The target was the Photosynthesis system II assembly factor Ycf48/Hcf136-like domain-containing protein from Bdelloidea.

Target sequence, possibly a single domain: MTIHFIWIQNSSTRGSNVLIEKGDGRQARVRNGETDGVNWEVPRWTSGQRLIVNNNGPRIWFVDRDNALLVSTDEGNSWHHYMAIRGGDRYGMMIRDDGVAFQKL

Starting minibinder: LKISFEELEKLYEKKGLKTSKEKAEFIDELVEENLKKNLKLSDGYIHFLYFYPDKNGKFVLEDFIEPKKKKKKKQ

In silico complex, binder last:
Amino acid sequence: MTIHFIWIQNSSTRGSNVLIEKGDGRQARVRNGETDGVNWEVPRWTSGQRLIVNNNGPRIWFVDRDNALLVSTDEGNSWHHYMAIRGGDRYGMMIRDDGVAFQKL
Amino acid sequence: LKISFEELEKLYEKKGLKTSKEKAEFIDELVEENLKKNLKLSDGYIHFLYFYPDKNGKFVLEDFIEPKKKKKKKQ
């Protein structure tokens, strides 16, 4: 089981929308100060899909590879480890002006 | 904890960590140790893990605690 975001909140102060997209065609816009309460799943590496968060800073890509959450800031050219993925873990994501924060629920 | 991805890569190499699982679990251990020893998480606080560029543009992982939000309106 991969990581699930129970909610994604746009906590930026700049009033811009945050675009969340996944390679299966699913997209959502989250306005400044709003929360998308739809459960988002981080795609597995083998799917070829990535979870992409487009905010005021760099576009941030996420993928589940071998039960590790990986992150890229260079459109998938390099990947870095963020945290382990454990079955049953649930998270909230807060998108801020220059980065992304995860709160374990 | 405040640590750059470059610092993490050096630690993986030093400790012989090879797989994504090993590397991710190592990060979890660093975060857990910091939470217990330095942040001292208690009831009424939330813990979160922040990914952001520092002032030099180098991406870091940093964890924080904050008081749980009170539901009081300002007016």
């Amino acid at each position: 089981m991969t990581i699930h975001f129970i909610w994604i909140q746009n906590s930026s102060t700049r009033g811009s929308n945050v675009l969340i997209e996944k390679g299966d065609g699913r997209q959502a816009r989250v306005r400044n100060g709003e929360t998308d309460g739809v459960n988002w799943e981080v795609p597995r590496w083998t799917s070829g899909q990535r979870l992409i968060v487009n905010n005021n800073g760099p576009r941030i890509w996420f993928v589940d590879r071998d039960n590790a959450l990986l992150v890229s800031t260079d459109e998938g050219n390099s990947w870095h480890h963020y945290m382990a993925i454990r079955g049953g873990d649930r998270y909230g994501m807060m998108i801020r002006d220059d980065g992304v924060a995860f709160q374990k629920l | 904890l405040k640590i750059s991805f470059e610092e993490l890569e050096k630690l993986y190499e030093k400790k012989g960590l090879k797989t994504s699982k090993e590397k991710a679990e190592f990060i979890d251990e660093l975060v857990e140790e910091n939470l217990k020893k330095n942040l001292k998480l208690s009831d009424g606080y939330i813990h979160f893990l922040y990914f952001y560029p520092d002032k030099n543009g180098k991406f870091v992982l940093e964890d924080f605690i904050e008081p749980k939000k009170k539901k009081k309106k300002k007016q």

Every structure and every verdict on binding here came from computation rather than experiment.

The first variant combined p.Glu9Tyr and p.Phe59Met, and its predicted binding was far weaker than that of the starting design. No reliable pose emerged. Glu9, in the binder's first helix, had only grazed target His80, while Phe59, in its third strand, had rested on target Thr73. Either change could have been responsible, and both were dropped.

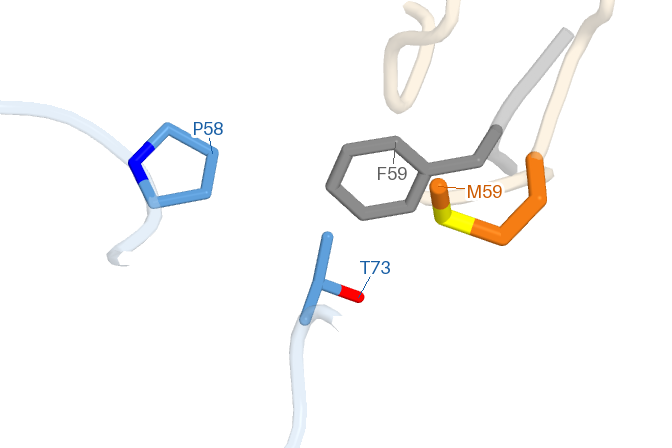
The p.Phe59Met mutation beside target Pro58 and Thr73, with the old side chain gray, the new one orange and target residues blue. Each close-up shows one of several predicted models, with close polar atoms joined by dashes; the text follows the consensus of the predictions, so the two can differ.

Against the starting design, p.Phe5Tyr with p.Tyr50Glu was predicted to make a better binder. At position 5, tyrosine gave up target Val71, kept His80 and added packing and a backbone hydrogen bond at His81. In the binder's second strand, Glu50 lost tyrosine's contacts with target Asp98, Gly99 and Val100 but stayed against Arg96 and Ala101, where its negative charge plausibly suited the arginine. This became the working design.

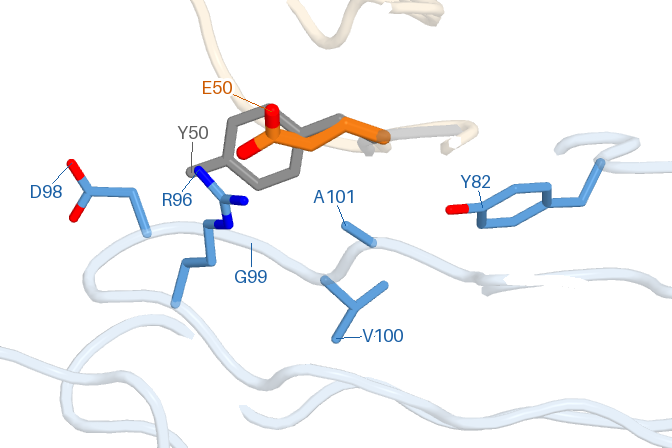
The p.Tyr50Glu mutation among target Arg96, Asp98 and Ala101.

In the variant with p.Phe48Pro and p.Glu66Lys, the modelled hold on the target was far weaker, with no dependable pose. Binder Glu66 had no stable contact, but Phe48 had covered target Met94 and Gln103. Proline lacks both the aromatic ring and a backbone hydrogen-bond donor, so it may have disrupted the second strand.

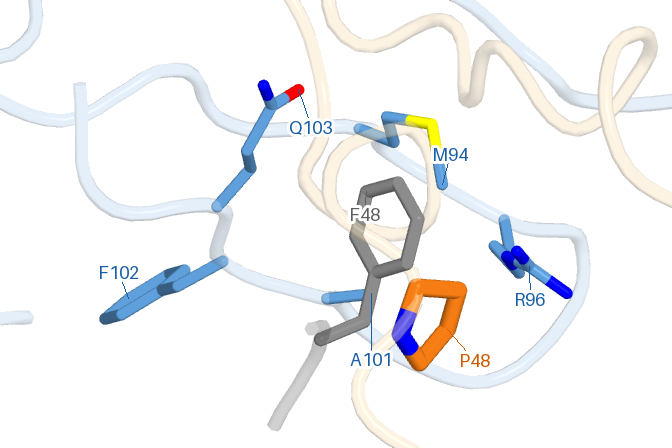
The p.Phe48Pro mutation, overlaid on the earlier pose, near target Met94 and Gln103.

What p.Asp28Ala and p.Phe64Lys did to predicted binding was weaken it. Asp28, in the binder's second helix, had hydrogen-bonded to the backbone of target Ala84, which alanine's methyl group could not do. Lys64 also brought a positive charge near target Arg96. Both effects may have hurt, despite new salt bridges from binder Glu25 and Glu32 to target Arg86.

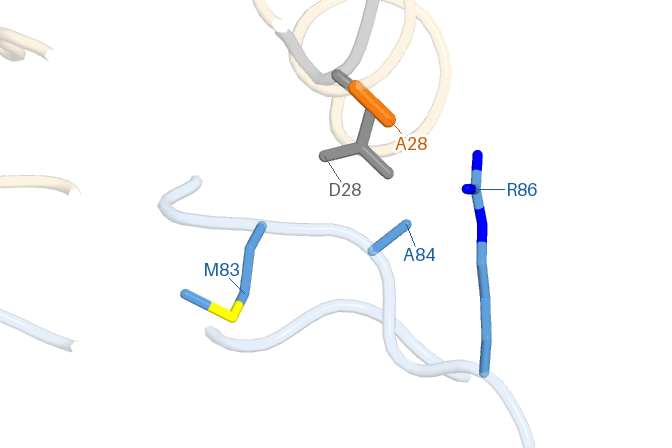
The p.Asp28Ala mutation near target Ala84 and Arg86.

With p.Ile27Leu and p.Phe64Tyr, the complex was expected to form about as readily as before. Binder Leu27 lay against target His81 and Tyr82 just as isoleucine had, and position 64 still only brushed the target. These conservative mutations were not kept.

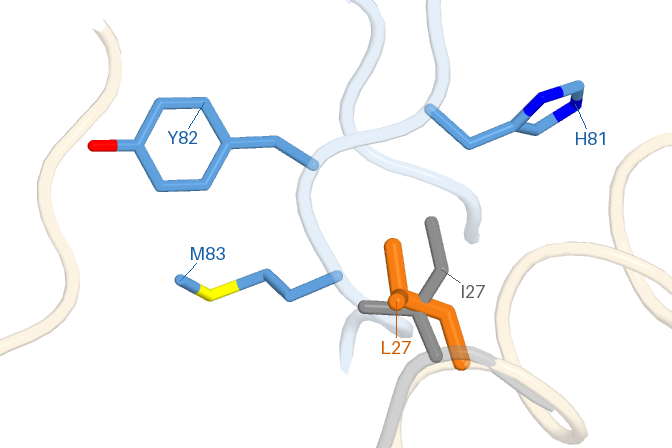
The p.Ile27Leu mutation beside target His81 and Tyr82.

Next came p.Ser20Asp with p.Lys21Glu, whose predicted binding was stronger than that of the working design. In the binder's second helix, Asp20 preserved serine's hydrogen bond to target His81, packed against that ring and formed a salt bridge with Arg65. The gain may have outweighed its proximity to the like-charged target Asp66. Glu21 made little contact, though its contribution was not isolated. Both were carried forward.

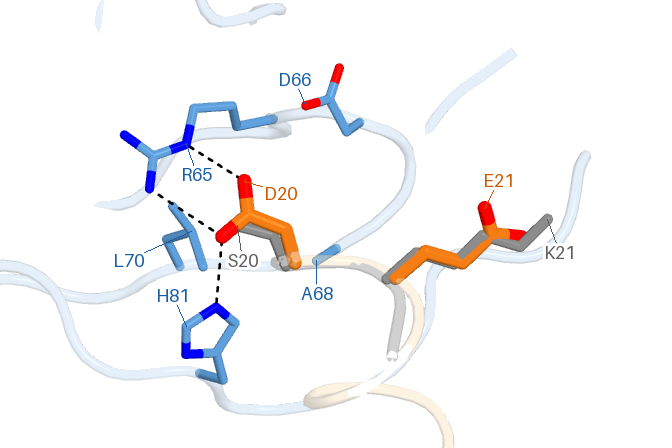
The p.Ser20Asp and p.Lys21Glu mutations near target Arg65, Asp66 and His81.

Against this new working design, p.Phe59Val with p.Lys74Arg was predicted to give a far poorer binder, and no convincing pose was found. Binder Lys74 sat in a loop without lasting target contact, so suspicion fell on the loss of Phe59's ring from target Thr73.

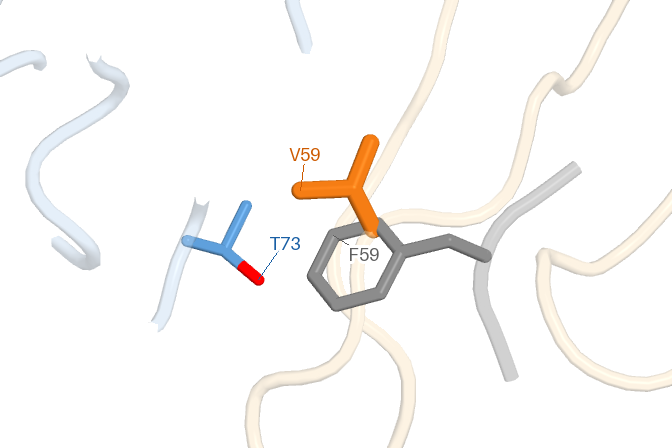
The p.Phe59Val mutation beside target Thr73.

In the variant with p.Asp28Ser and p.Leu49Ile, the computed hold was stronger. Ser28 kept the hydrogen bond to the backbone of target Ala84 but shed aspartate's packing there and its salt bridge to Arg86. Binder Glu25 picked up both contacts, and binder Ala24 gained a backbone hydrogen bond with Ala84, so the smaller serine perhaps let the helix settle. Ile49, a branched residue well suited to strands, retained leucine's packing on target Tyr82 and its backbone bonds to Tyr82 and Phe102. The pair entered the working design.

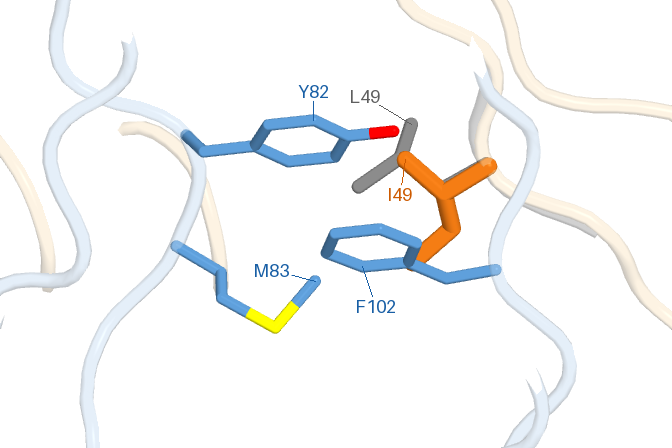
The p.Leu49Ile mutation between target Tyr82 and Phe102.

The effect of p.Phe48Ser and p.Phe51Met was to weaken predicted binding greatly. Ser48 scarcely reached the target, giving up the packing on Met94 and Gln103. Met51 kept its backbone bonds, held on to target Val71 and Tyr82 and added packing on Val100, but lost Thr73 and His80. Strand pairing alone apparently could not make up for two missing rings.

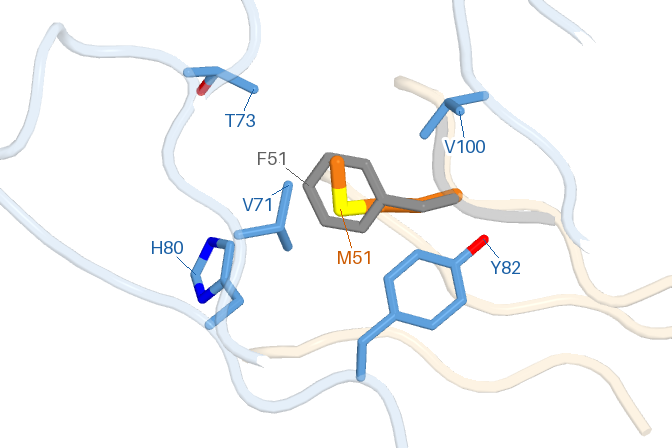
The p.Phe51Met mutation among target Val71, Thr73, His80 and Tyr82.

With p.Ile27Tyr and p.Ser28Trp, the complex was expected to form far less readily. Tyr27 lost isoleucine's contact with target His81. Trp28 reached target Met83 and Arg86, but the hydrogen bonds from binder positions 24 and 28 to target Ala84 both vanished. The two bulky rings may have kept the helix from seating closely.

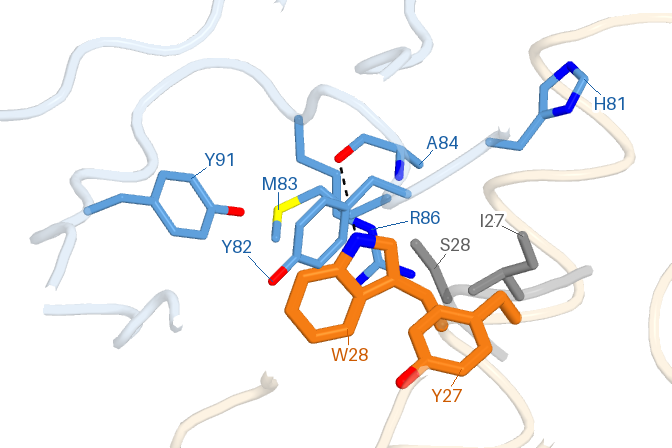
The p.Ile27Tyr and p.Ser28Trp mutations near target His81, Met83, Ala84 and Arg86.

For p.Ile46Thr with p.Phe59Trp, predicted binding was on par with the working design. Binder Thr46 still leaned on target Gln103. Trp59 stayed on target Thr73, hydrogen-bonded to it and reached Pro58. A larger aromatic therefore seemed acceptable here, but the pair brought no net benefit and was set aside.

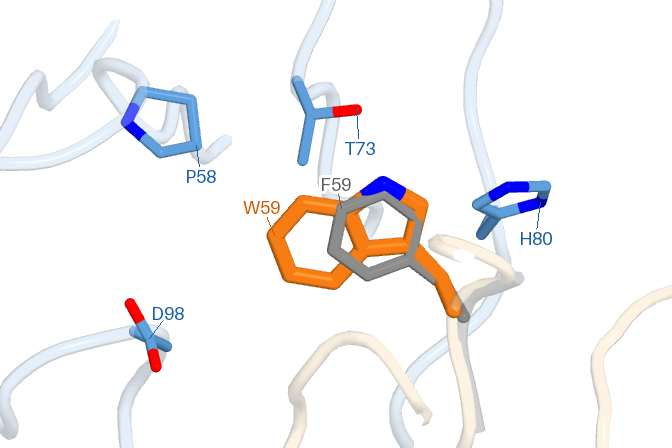
The p.Phe59Trp mutation beside target Pro58 and Thr73.

Against the working design, p.Tyr5Asn with p.Ser28Trp was predicted to leave a much poorer binder. Asn5 hydrogen-bonded to target His80 but no longer engaged His81, and binder Phe51 lost its backbone bond to target Tyr82. This time Trp28 kept the bond to target Ala84 and also packed against Met83, Ala84, Arg86 and Tyr91. Those extra contacts did not rescue the variant.

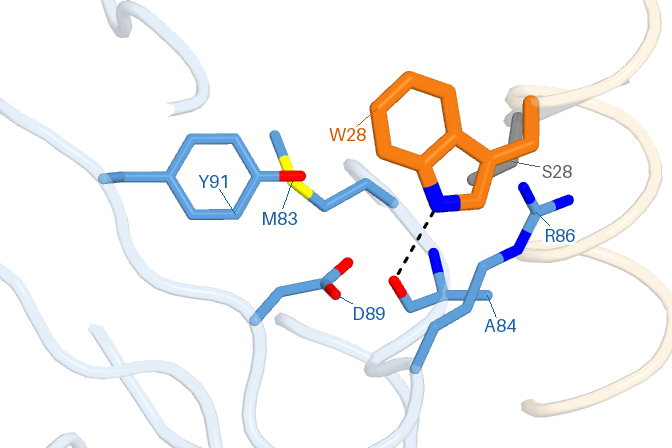
The p.Ser28Trp mutation among target Met83, Ala84, Arg86 and Tyr91.

In the variant with p.Tyr5His and p.Leu61Trp, the modelled hold was far weaker, and the pose was uncertain. Histidine may have been too short to reproduce tyrosine's contacts with target His80 and His81, or tryptophan too large for the spot where binder Leu61 had met target Tyr82.

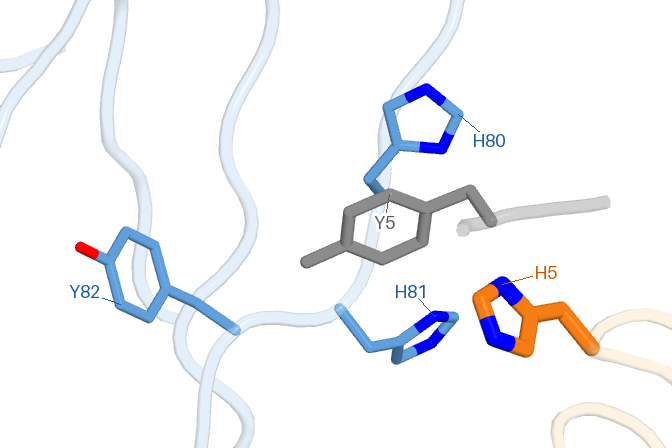
The p.Tyr5His mutation, overlaid on the earlier pose, near target His80 and His81.

What p.His47Asn and p.Phe59Thr did was sharply weaken predicted binding, leaving no trustworthy pose. Binder His47 had only skimmed target Phe102, Gln103 and Lys104. Like methionine and valine, threonine removed the ring that sat on target Thr73. The pattern suggested that position 59 needed an aromatic, although each replacement had come with a second mutation.

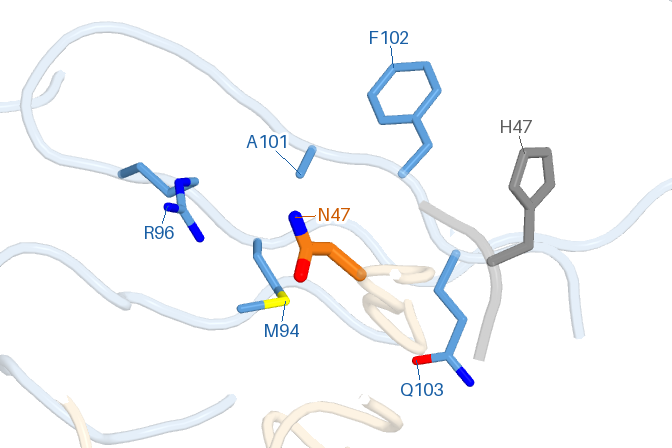
The p.His47Asn mutation, overlaid on the earlier pose, near target Phe102 and Gln103.

With p.Tyr5Ser and p.Ser28Asn, the complex was expected to form much less readily. Ser5 touched target His80 but lost His81. Asn28 maintained the hydrogen bond to target Ala84, yet binder Ala24 lost its own, and binder Phe51 slipped off target Thr73. Shortening residue 5 and enlarging residue 28 could each have contributed.

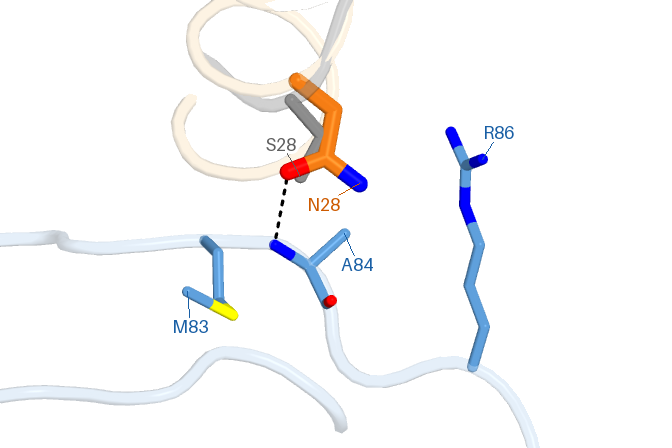
The p.Ser28Asn mutation near target Met83, Ala84 and Arg86.

The variant with p.Phe51Asn and p.Leu61Ile had predicted binding far below that of the working design, and no settled pose. Binder Phe51 had spanned target Val71, Thr73, His80 and Tyr82, a surface that a small polar amide would cover poorly. This seemed the likelier cause, although Ile61 may also have disturbed packing on target Tyr82.

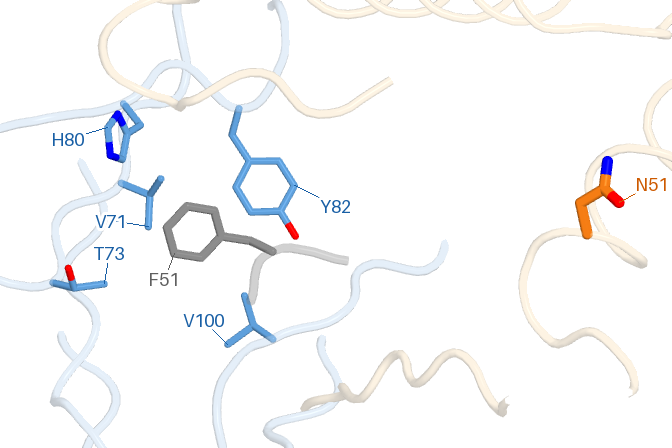
The p.Phe51Asn mutation, overlaid on the earlier pose, among target Val71, Thr73, His80 and Tyr82.

Against the working design, p.Ala24Thr with p.Ile27Leu was predicted to give a poorer binder. Thr24 added contacts with target His81 and Met83 but lost alanine's backbone bond to Ala84, while Leu27 kept target His81 and added Tyr82. Because Leu27 had appeared in an earlier neutral variant, threonine's extra bulk was the more probable cause.

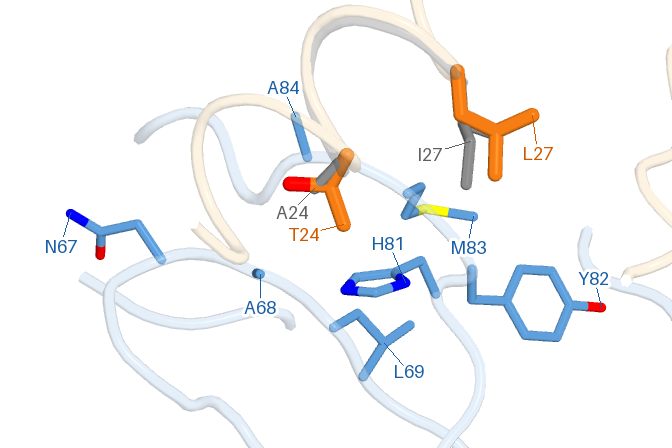
The p.Ala24Thr and p.Ile27Leu mutations near target Ala68, His81, Tyr82 and Ala84.

The best design overall carried p.Phe5Tyr, p.Ser20Asp, p.Lys21Glu, p.Asp28Ser, p.Leu49Ile and p.Tyr50Glu. Its modelled interface was confident, and its predicted binding far exceeded that of the starting design.

Final sequence: LKISYEELEKLYEKKGLKTDEEKAEFISELVEENLKKNLKLSDGYIHFIEFYPDKNGKFVLEDFIEPKKKKKKKQ

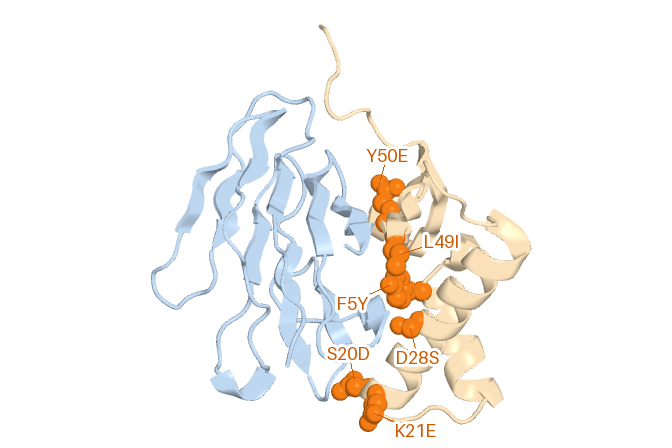
The final complex, with the target pale blue, the binder pale orange and side chains that differ from the start as orange spheres.

Taken together, and bearing in mind that mutations always came in pairs, the predictions favored a binder strand whose residues 49 and 51 made backbone bonds to target Tyr82, Val100 and Phe102. They favored aromatics around it: Phe48 on target Met94 and Gln103, Phe51 across Val71, Thr73, His80 and Tyr82, phenylalanine or tryptophan at 59 on Thr73, and Tyr5 on His80 and His81. Aliphatic side chains suited binder positions 27, 49 and 61, next to target His81 and Tyr82.

Near target Ala84, the predictions preferred small binder residues, with alanine at 24 and a hydrogen-bonding serine at 28. Acidic residues complemented the target's arginines in the final model, with Asp20 at Arg65, Glu25 and Glu32 at Arg86, and Glu50 at Arg96. The predictions argued against stripping the aromatic rings, putting proline in the pairing strand, adding bulk at binder positions 24, 27, 28 or 61, and placing positive charge near target Arg96.